Student: What are the two proteins, and how does the starting design sit?

The target, a plasmid stabilization system protein from Terriglobia: MKIEFLPRAEGDIIRQFRYYLVEQEAPMTAMRFREAVIESVKHLQPHPPIGSLFPGSIPGLRSWPVKGFEMIRIYYFEAPGCLRVVRVLHGKREVRRILKWEE

The starting nanobody: QVQLQESGGGLVQAGGSLRLSCAASGSTQRIFSMGWYRQAPGKQREFVAISHGGDTRAAGSVKGRFTISRDNAKNTVYLQMNSLEPEDTAVYYCNVEFILDEYWGQGTQVTVSA

A model of the two together, with the target as the first chain:
Amino acid sequence: MKIEFLPRAEGDIIRQFRYYLVEQEAPMTAMRFREAVIESVKHLQPHPPIGSLFPGSIPGLRSWPVKGFEMIRIYYFEAPGCLRVVRVLHGKREVRRILKWEE
Amino acid sequence: QVQLQESGGGLVQAGGSLRLSCAASGSTQRIFSMGWYRQAPGKQREFVAISHGGDTRAAGSVKGRFTISRDNAKNTVYLQMNSLEPEDTAVYYCNVEFILDEYWGQGTQVTVSA
Repeated sequence: MKIEFLPRAEGDIIRQFRYYLVEQEAPMTAMRFREAVIESVKHLQPHPPIGSLFPGSIPGLRSWPVKGFEMIRIYYFEAPGCLRVVRVLHGKREVRRILKWEE
Repeated sequence: QVQLQESGGGLVQAGGSLRLSCAASGSTQRIFSMGWYRQAPGKQREFVAISHGGDTRAAGSVKGRFTISRDNAKNTVYLQMNSLEPEDTAVYYCNVEFILDEYWGQGTQVTVSA
């Protein structure tokens, strides 16, 4: 099964990485964050349904916390032969606005 | 299939300078970061410097003496090493990261004599 990061998910990772690297002046934390995202996605790869269903306009969207950075969640879905990461987001309020949460 | 070409190491007297280069080829993916690490005999590999999207950071032990820079058109990272000290003696490794993958160079020896 392939792992694909959609362009907005890559942007999310870059933005959070720069926050640690530049604003926090913490290069080791920045590198640990990138590694943690990769490790978390690889953990999902053999068992995609272990993530929580996230109700909204994207059918089958699931979320999973980044290990060691649990306020940040990976939003993904399974496509044929592929696990697609849609977003990597901090905070529930932005997620509902961005992903058009359904009640 | 990513290939790293490292160069610029060697022997230099204390107070001298060296410039390391590492060129990455063989990938169509955008490079996430490029950096340098070093390993002295009997010690663990340690972080030296990183370049990401035009931003740079260096380890405290080399801050002010070592400068990392990057030529994105050539996918090449440089480490300008000034005011070298015998404690800087190590094998220096280039590291190139993509979103999912990372690659290491074979290492280049830097030796600083008293």

Tutor: Every structure and binding effect here is a computational prediction, not a measurement. Numbering runs sequentially along each chain.

The nanobody lies against a largely helical face. Its CDR1 Phe32 meets target Ile13, Ile14, Phe17 and Arg34, and its framework Phe47 covers target Pro27, Met28 and Met31. CDR2 follows the target from Phe17 to Met31, while CDR3 holds target Arg34 and reaches strand residues Ile3 and Phe5.

Student: What does the mutant Arg57→Tyr + Phe98→His do?

Tutor: The predicted effect is strongly negative, with no reliable pose. CDR2 Arg57 normally hydrogen-bonds to the backbone of target Leu21 and Val22, which tyrosine may be unable to match, but CDR3 position 98 changes too.

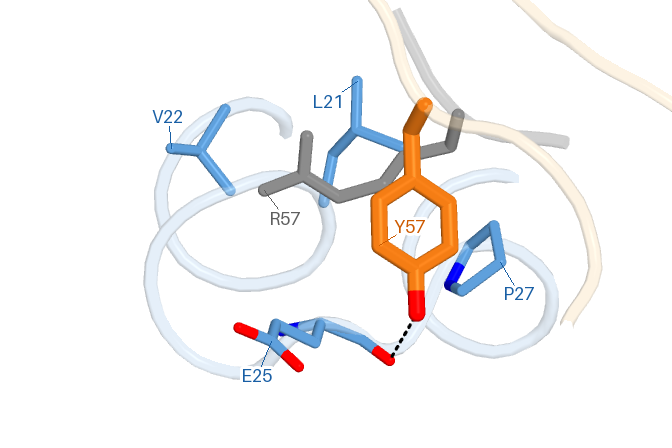
Arg57→Tyr near target Leu21, Val22, Glu25 and Pro27, with the old side chain gray, the new orange and target residues blue. Only one of the repeated predictions is pictured each time, with dashes for its possible hydrogen bonds; the description keeps to bonds found in a majority of the models.

Student: And His52→Trp + Phe98→Gln?

Tutor: Again the prediction is strongly negative, and the placement uncertain. CDR2 His52 nestles against target Phe17, Arg18 and Leu21, where tryptophan may be too bulky. Either edit could be responsible.

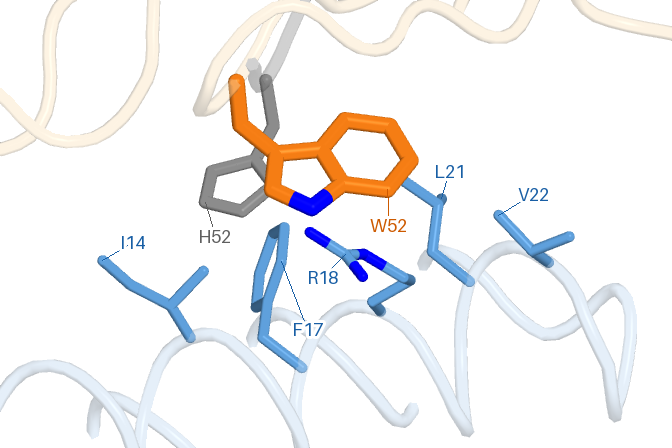
His52→Trp among target Ile14, Phe17, Arg18, Leu21 and Val22.

Student: What about Gly53→Asp?

Tutor: Its predicted effect is negative. This CDR2 glycine only grazes target Arg18, whereas aspartate forms a salt bridge with it. The contacts don't explain the loss; perhaps the loop needs glycine's flexibility.

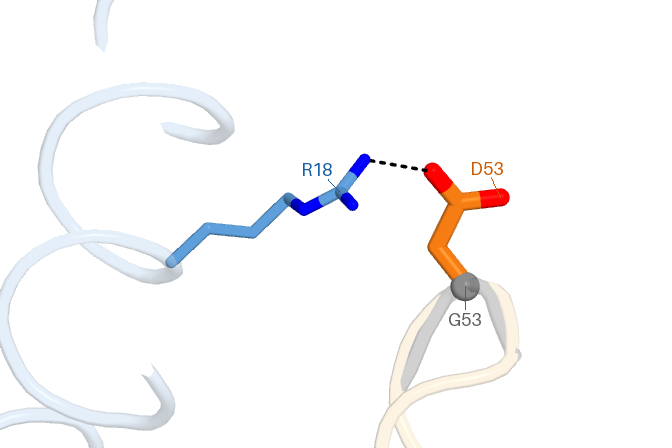
Gly53→Asp beside target Arg18.

Student: How does Ile99→Leu + Leu100→Ile fare in CDR3?

Tutor: The predicted effect is positive, so this becomes the parent, the design later edits build on. Leu99 keeps target Glu10 and Ile13 and adds Phe5, while Ile100 keeps target Ile3, Phe5 and Ile38. Both gain backbone hydrogen bonds to target Arg34. Shifting the side-chain branches probably seats the loop better, though neither edit earns separate credit.

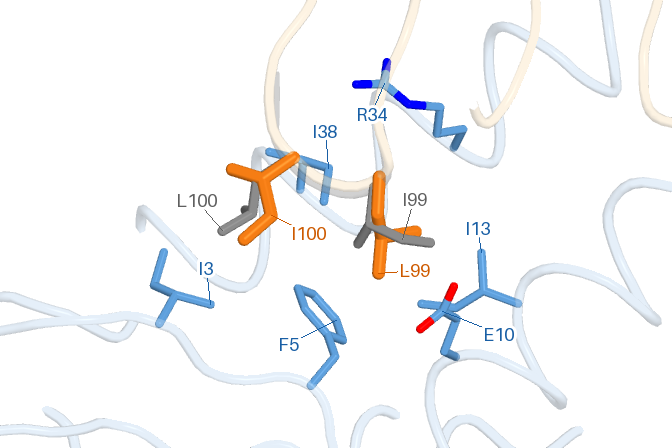
Ile99→Leu + Leu100→Ile with target Ile3, Phe5, Glu10, Ile13, Arg34 and Ile38.

Student: Phe98→Tyr?

Tutor: Neutral in the prediction, so the parent stays. Either residue binds target Arg34 through its backbone, leaving the added hydroxyl little apparent role.

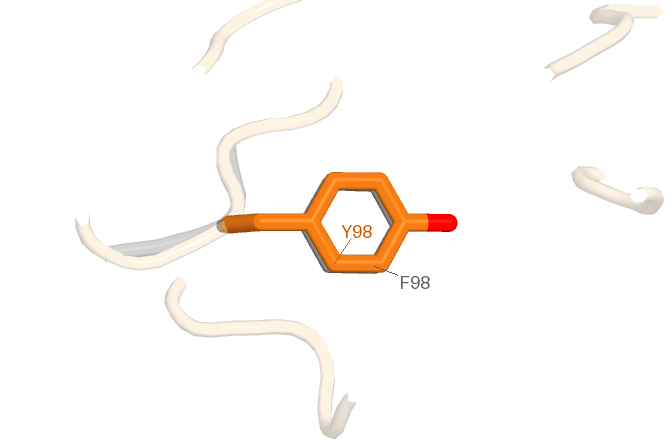
Phe98→Tyr, with no target residue close enough to draw.

Student: What happens with His52→Asp?

Tutor: The computed effect is strongly negative, and no dependable pose emerges. Aspartate might seem to suit target Arg18, but it probably cannot replace a ring lying against target Phe17 and Leu21.

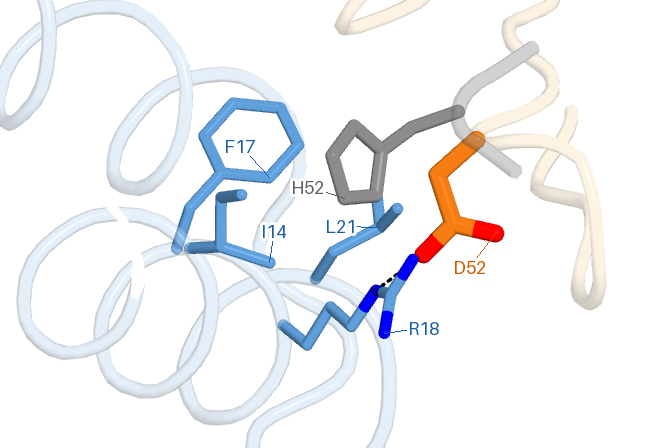
His52→Asp near target Ile14, Phe17, Arg18 and Leu21.

Student: And Phe32→Asn + Asp55→Lys?

Tutor: Strongly negative by prediction, with the docking unresolved. The parent's Phe32 covers target Ile14, Phe17 and Arg34, and its CDR2 Asp55 forms a salt bridge with target Arg18. Losing the ring or bringing like charges together could each hurt.

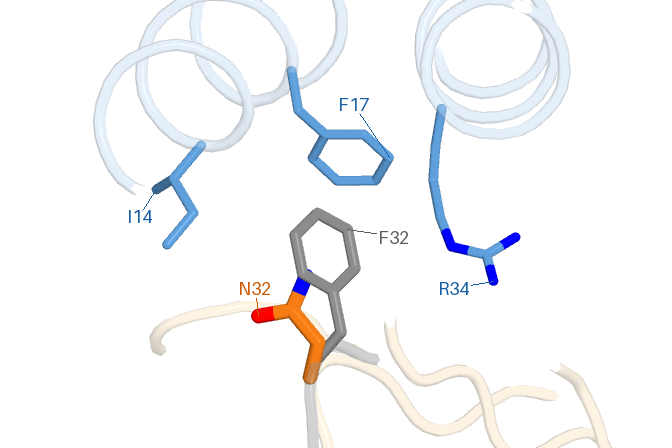
Phe32→Asn near target Ile14, Phe17 and Arg34, with the mutant laid onto the parent's pose.

Student: What of Ile50→Val + Asp55→Thr, both in CDR2?

Tutor: The predicted effect is neutral, and neither is kept. Val50 still touches target Met31, though binder Phe47 loses that contact. Thr55 trades the salt bridge to target Arg18 for a hydrogen bond, and adds target Leu21 alongside Val22. Gains and losses may cancel.

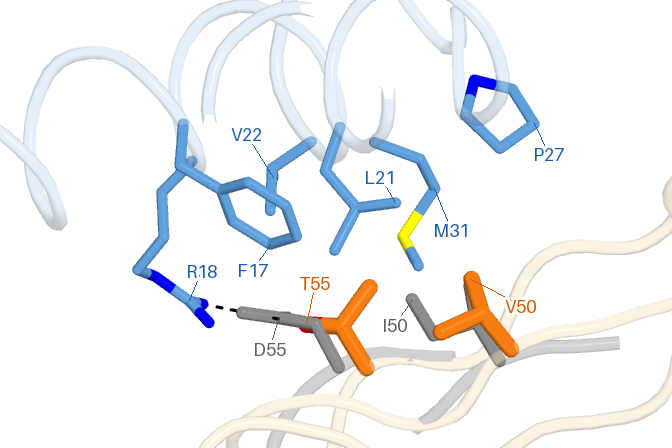
Ile50→Val + Asp55→Thr with target Phe17, Arg18, Leu21, Val22, Pro27 and Met31.

Student: Asp55→Glu?

Tutor: Predicted binding is about unchanged. Glutamate keeps target Val22 but misses the Arg18 salt bridge, and binder Arg57 loses its hydrogen bond to Val22. That salt bridge appears dispensable.

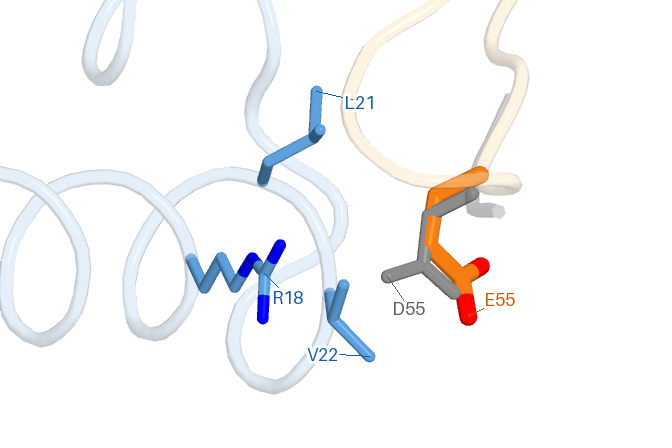
Asp55→Glu beside target Arg18, Leu21 and Val22.

Student: How about Phe32→Trp + Glu97→Tyr?

Tutor: The predicted effect is strongly negative. Trp32 adds target Ile13, and CDR3 Tyr97 touches target Met31 and Arg34 but gives up glutamate's salt bridge to Arg34, which binder Glu102 now supplies. The extra contacts don't account for the drop; two larger rings may crowd this spot.

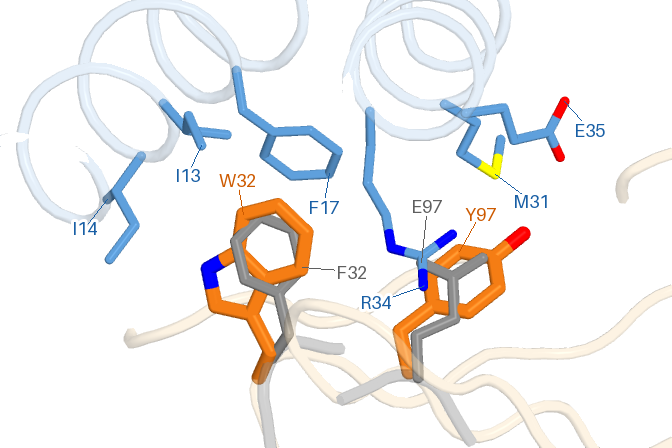
Phe32→Trp + Glu97→Tyr with target Ile13, Ile14, Phe17, Met31, Arg34 and Glu35.

Student: And Asp55→Tyr?

Tutor: Positive in the prediction, making it the new parent. The salt bridge gives way to a ring resting against target Arg18 and Val22, and binder His52 gains a hydrogen bond to Arg18. Covering the arginine seems more useful here than matching its charge.

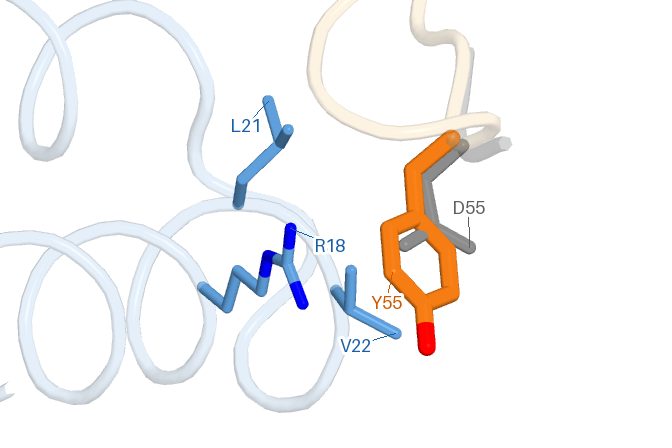
Asp55→Tyr beside target Arg18, Leu21 and Val22.

Student: What does Gly53→Gln do?

Tutor: It has a negative predicted effect. Glutamine reaches target Ile14 and hydrogen-bonds to the Arg18 that glycine merely brushes, but binder His52 loses both its hydrogen bond and its packing there. The new side chain may displace a more useful neighbor.

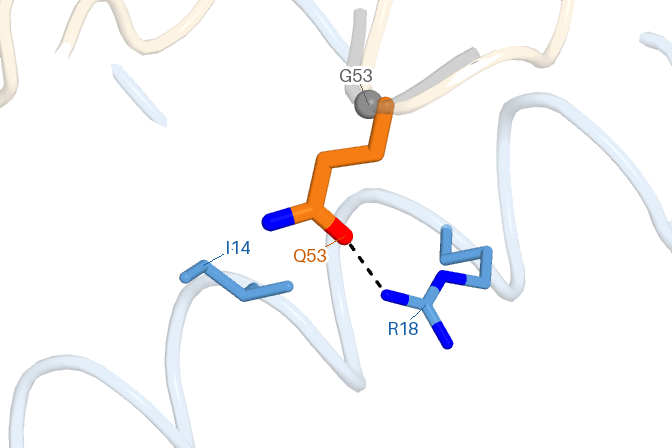
Gly53→Gln near target Ile14 and Arg18.

Student: Glu97→Ala?

Tutor: The predicted effect is positive, and this mutant takes over as parent. Alanine gives up the salt bridge and hardly reaches target Arg34, while binder Asp101 regains a backbone hydrogen bond to that arginine. A smaller residue may let CDR3 settle around it.

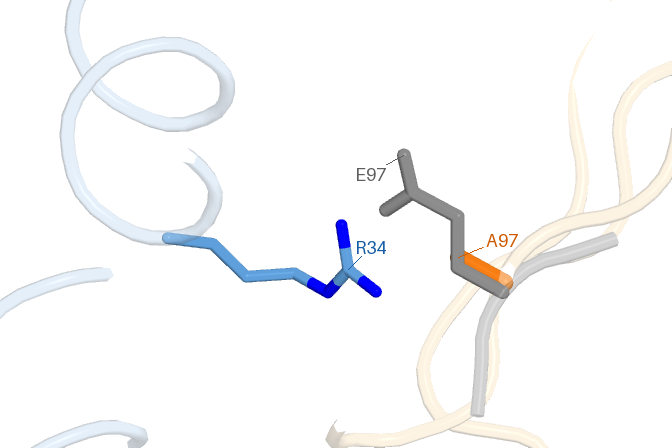
Glu97→Ala beside target Arg34.

Student: What about His52→Phe?

Tutor: The computed effect is neutral, so histidine stays. Phenylalanine keeps target Phe17, Arg18 and Leu21 and adds Ile14, while binder Ile50 gains target Phe17. That nonpolar contact plausibly offsets the lost hydrogen bond to Arg18.

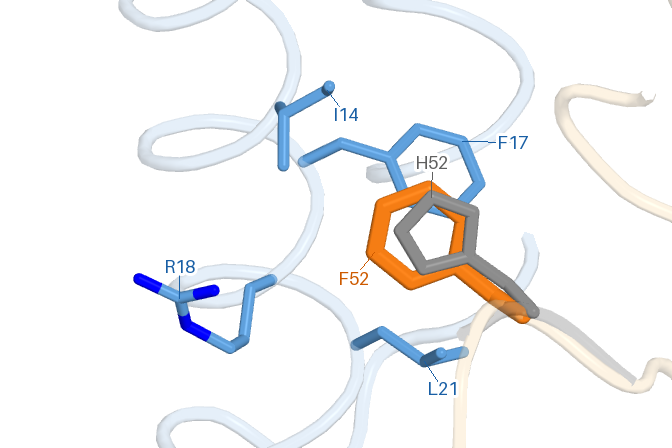
His52→Phe among target Ile14, Phe17, Arg18 and Leu21.

Student: And Phe32→Asp + Ala97→Gly?

Tutor: The prediction is strongly negative. Asp32 leaves target Ile14, Phe17 and Arg34 for a salt bridge with Arg18, while Gly97, like alanine, scarcely meets Arg34. Binder Phe98 moves against target Ile13, Phe17 and Arg34, and both it and Leu99 lose their backbone bonds to Arg34. The vacated ring site may distort CDR3, though glycine's flexibility could contribute.

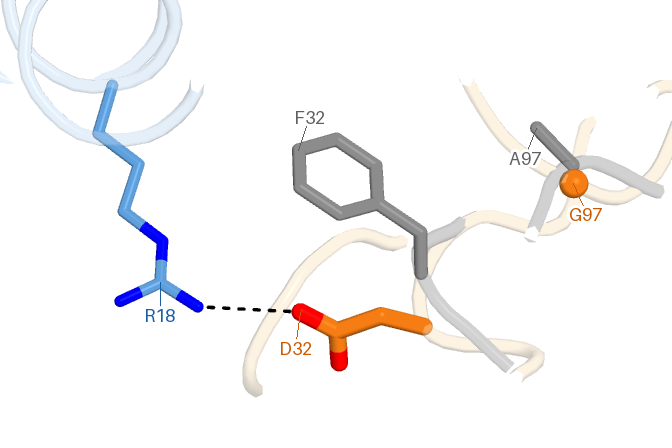
Phe32→Asp + Ala97→Gly near target Arg18, with the parent laid onto the new pose.

Student: How do His52→Phe + Gly53→Gln behave together?

Tutor: Their predicted effect is neutral, and the parent stands. Phe52 again adds target Ile14 and lacks histidine's hydrogen bond, while Gln53 only skims target Ile14 and Arg18. Glutamine may be tolerated here because the ring at 52 keeps its contact with Arg18.

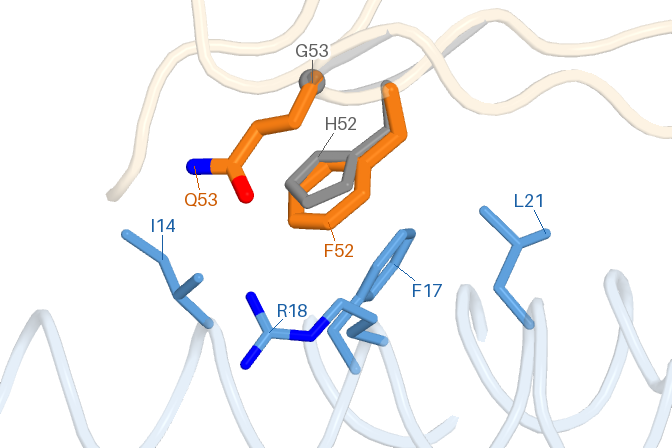
His52→Phe + Gly53→Gln with target Ile14, Phe17, Arg18 and Leu21.

Student: His52→Trp alone?

Tutor: Negative, according to the prediction. Tryptophan touches the same target residues as phenylalanine and also drops the hydrogen bond, but now binder Tyr55 loses target Arg18. The larger ring probably crowds it.

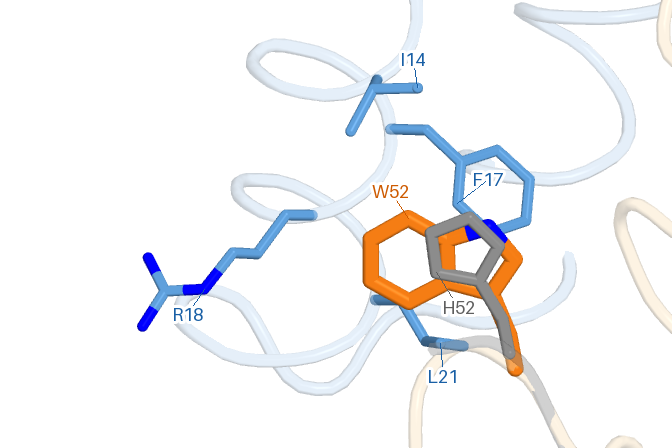
His52→Trp among target Ile14, Phe17, Arg18 and Leu21.

Student: And Ile50→Ser?

Tutor: The predicted effect is strongly negative, leaving no trustworthy pose. Isoleucine lies against target Met31, as valine can. Small, polar serine probably leaves that greasy surface poorly covered.

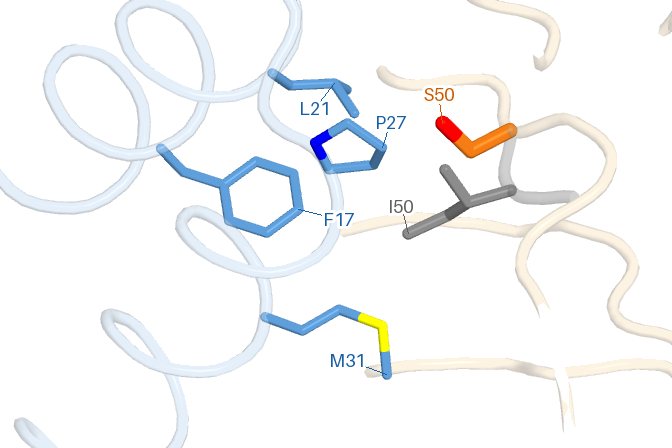
Ile50→Ser near target Phe17, Leu21, Pro27 and Met31.

Student: Which design is best overall?

Tutor: The one carrying Asp55→Tyr + Glu97→Ala + Ile99→Leu + Leu100→Ile. Its predicted binding is far better than the starting design's, and its modelled interface is confident.

Its sequence: QVQLQESGGGLVQAGGSLRLSCAASGSTQRIFSMGWYRQAPGKQREFVAISHGGYTRAAGSVKGRFTISRDNAKNTVYLQMNSLEPEDTAVYYCNVAFLIDEYWGQGTQVTVSA

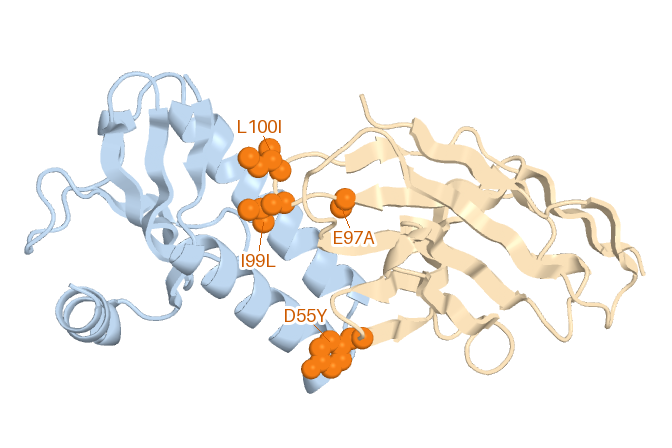
The final complex, with the target pale blue, the binder pale orange and side chains that differ from the start as orange spheres.

Student: So what does this target want from a binder?

Tutor: The predictions favor nonpolar coverage supported by hydrogen bonds. In CDR3, they favor Leu99 and Ile100 against the target's Ile3, Phe5, Ile13 and Ile38 patch, with alanine at 97. Target Arg34 is held by the backbone of binder residues 98 to 101 and a salt bridge from Glu102.

In CDR2, they favor an aliphatic residue at 50 against target Met31, histidine or phenylalanine at 52, glycine at 53, and tyrosine at 55 over target Arg18 and Val22. Binder Phe32 and Arg57 look worth keeping, though they change only in paired edits, and Phe47 covers target Pro27, Met28 and Met31 but is never varied.

Avoid serine at 50, aspartate or tryptophan at 52, and acids added merely because a target arginine is nearby. Here, the predictions reward fit more than charge pairing.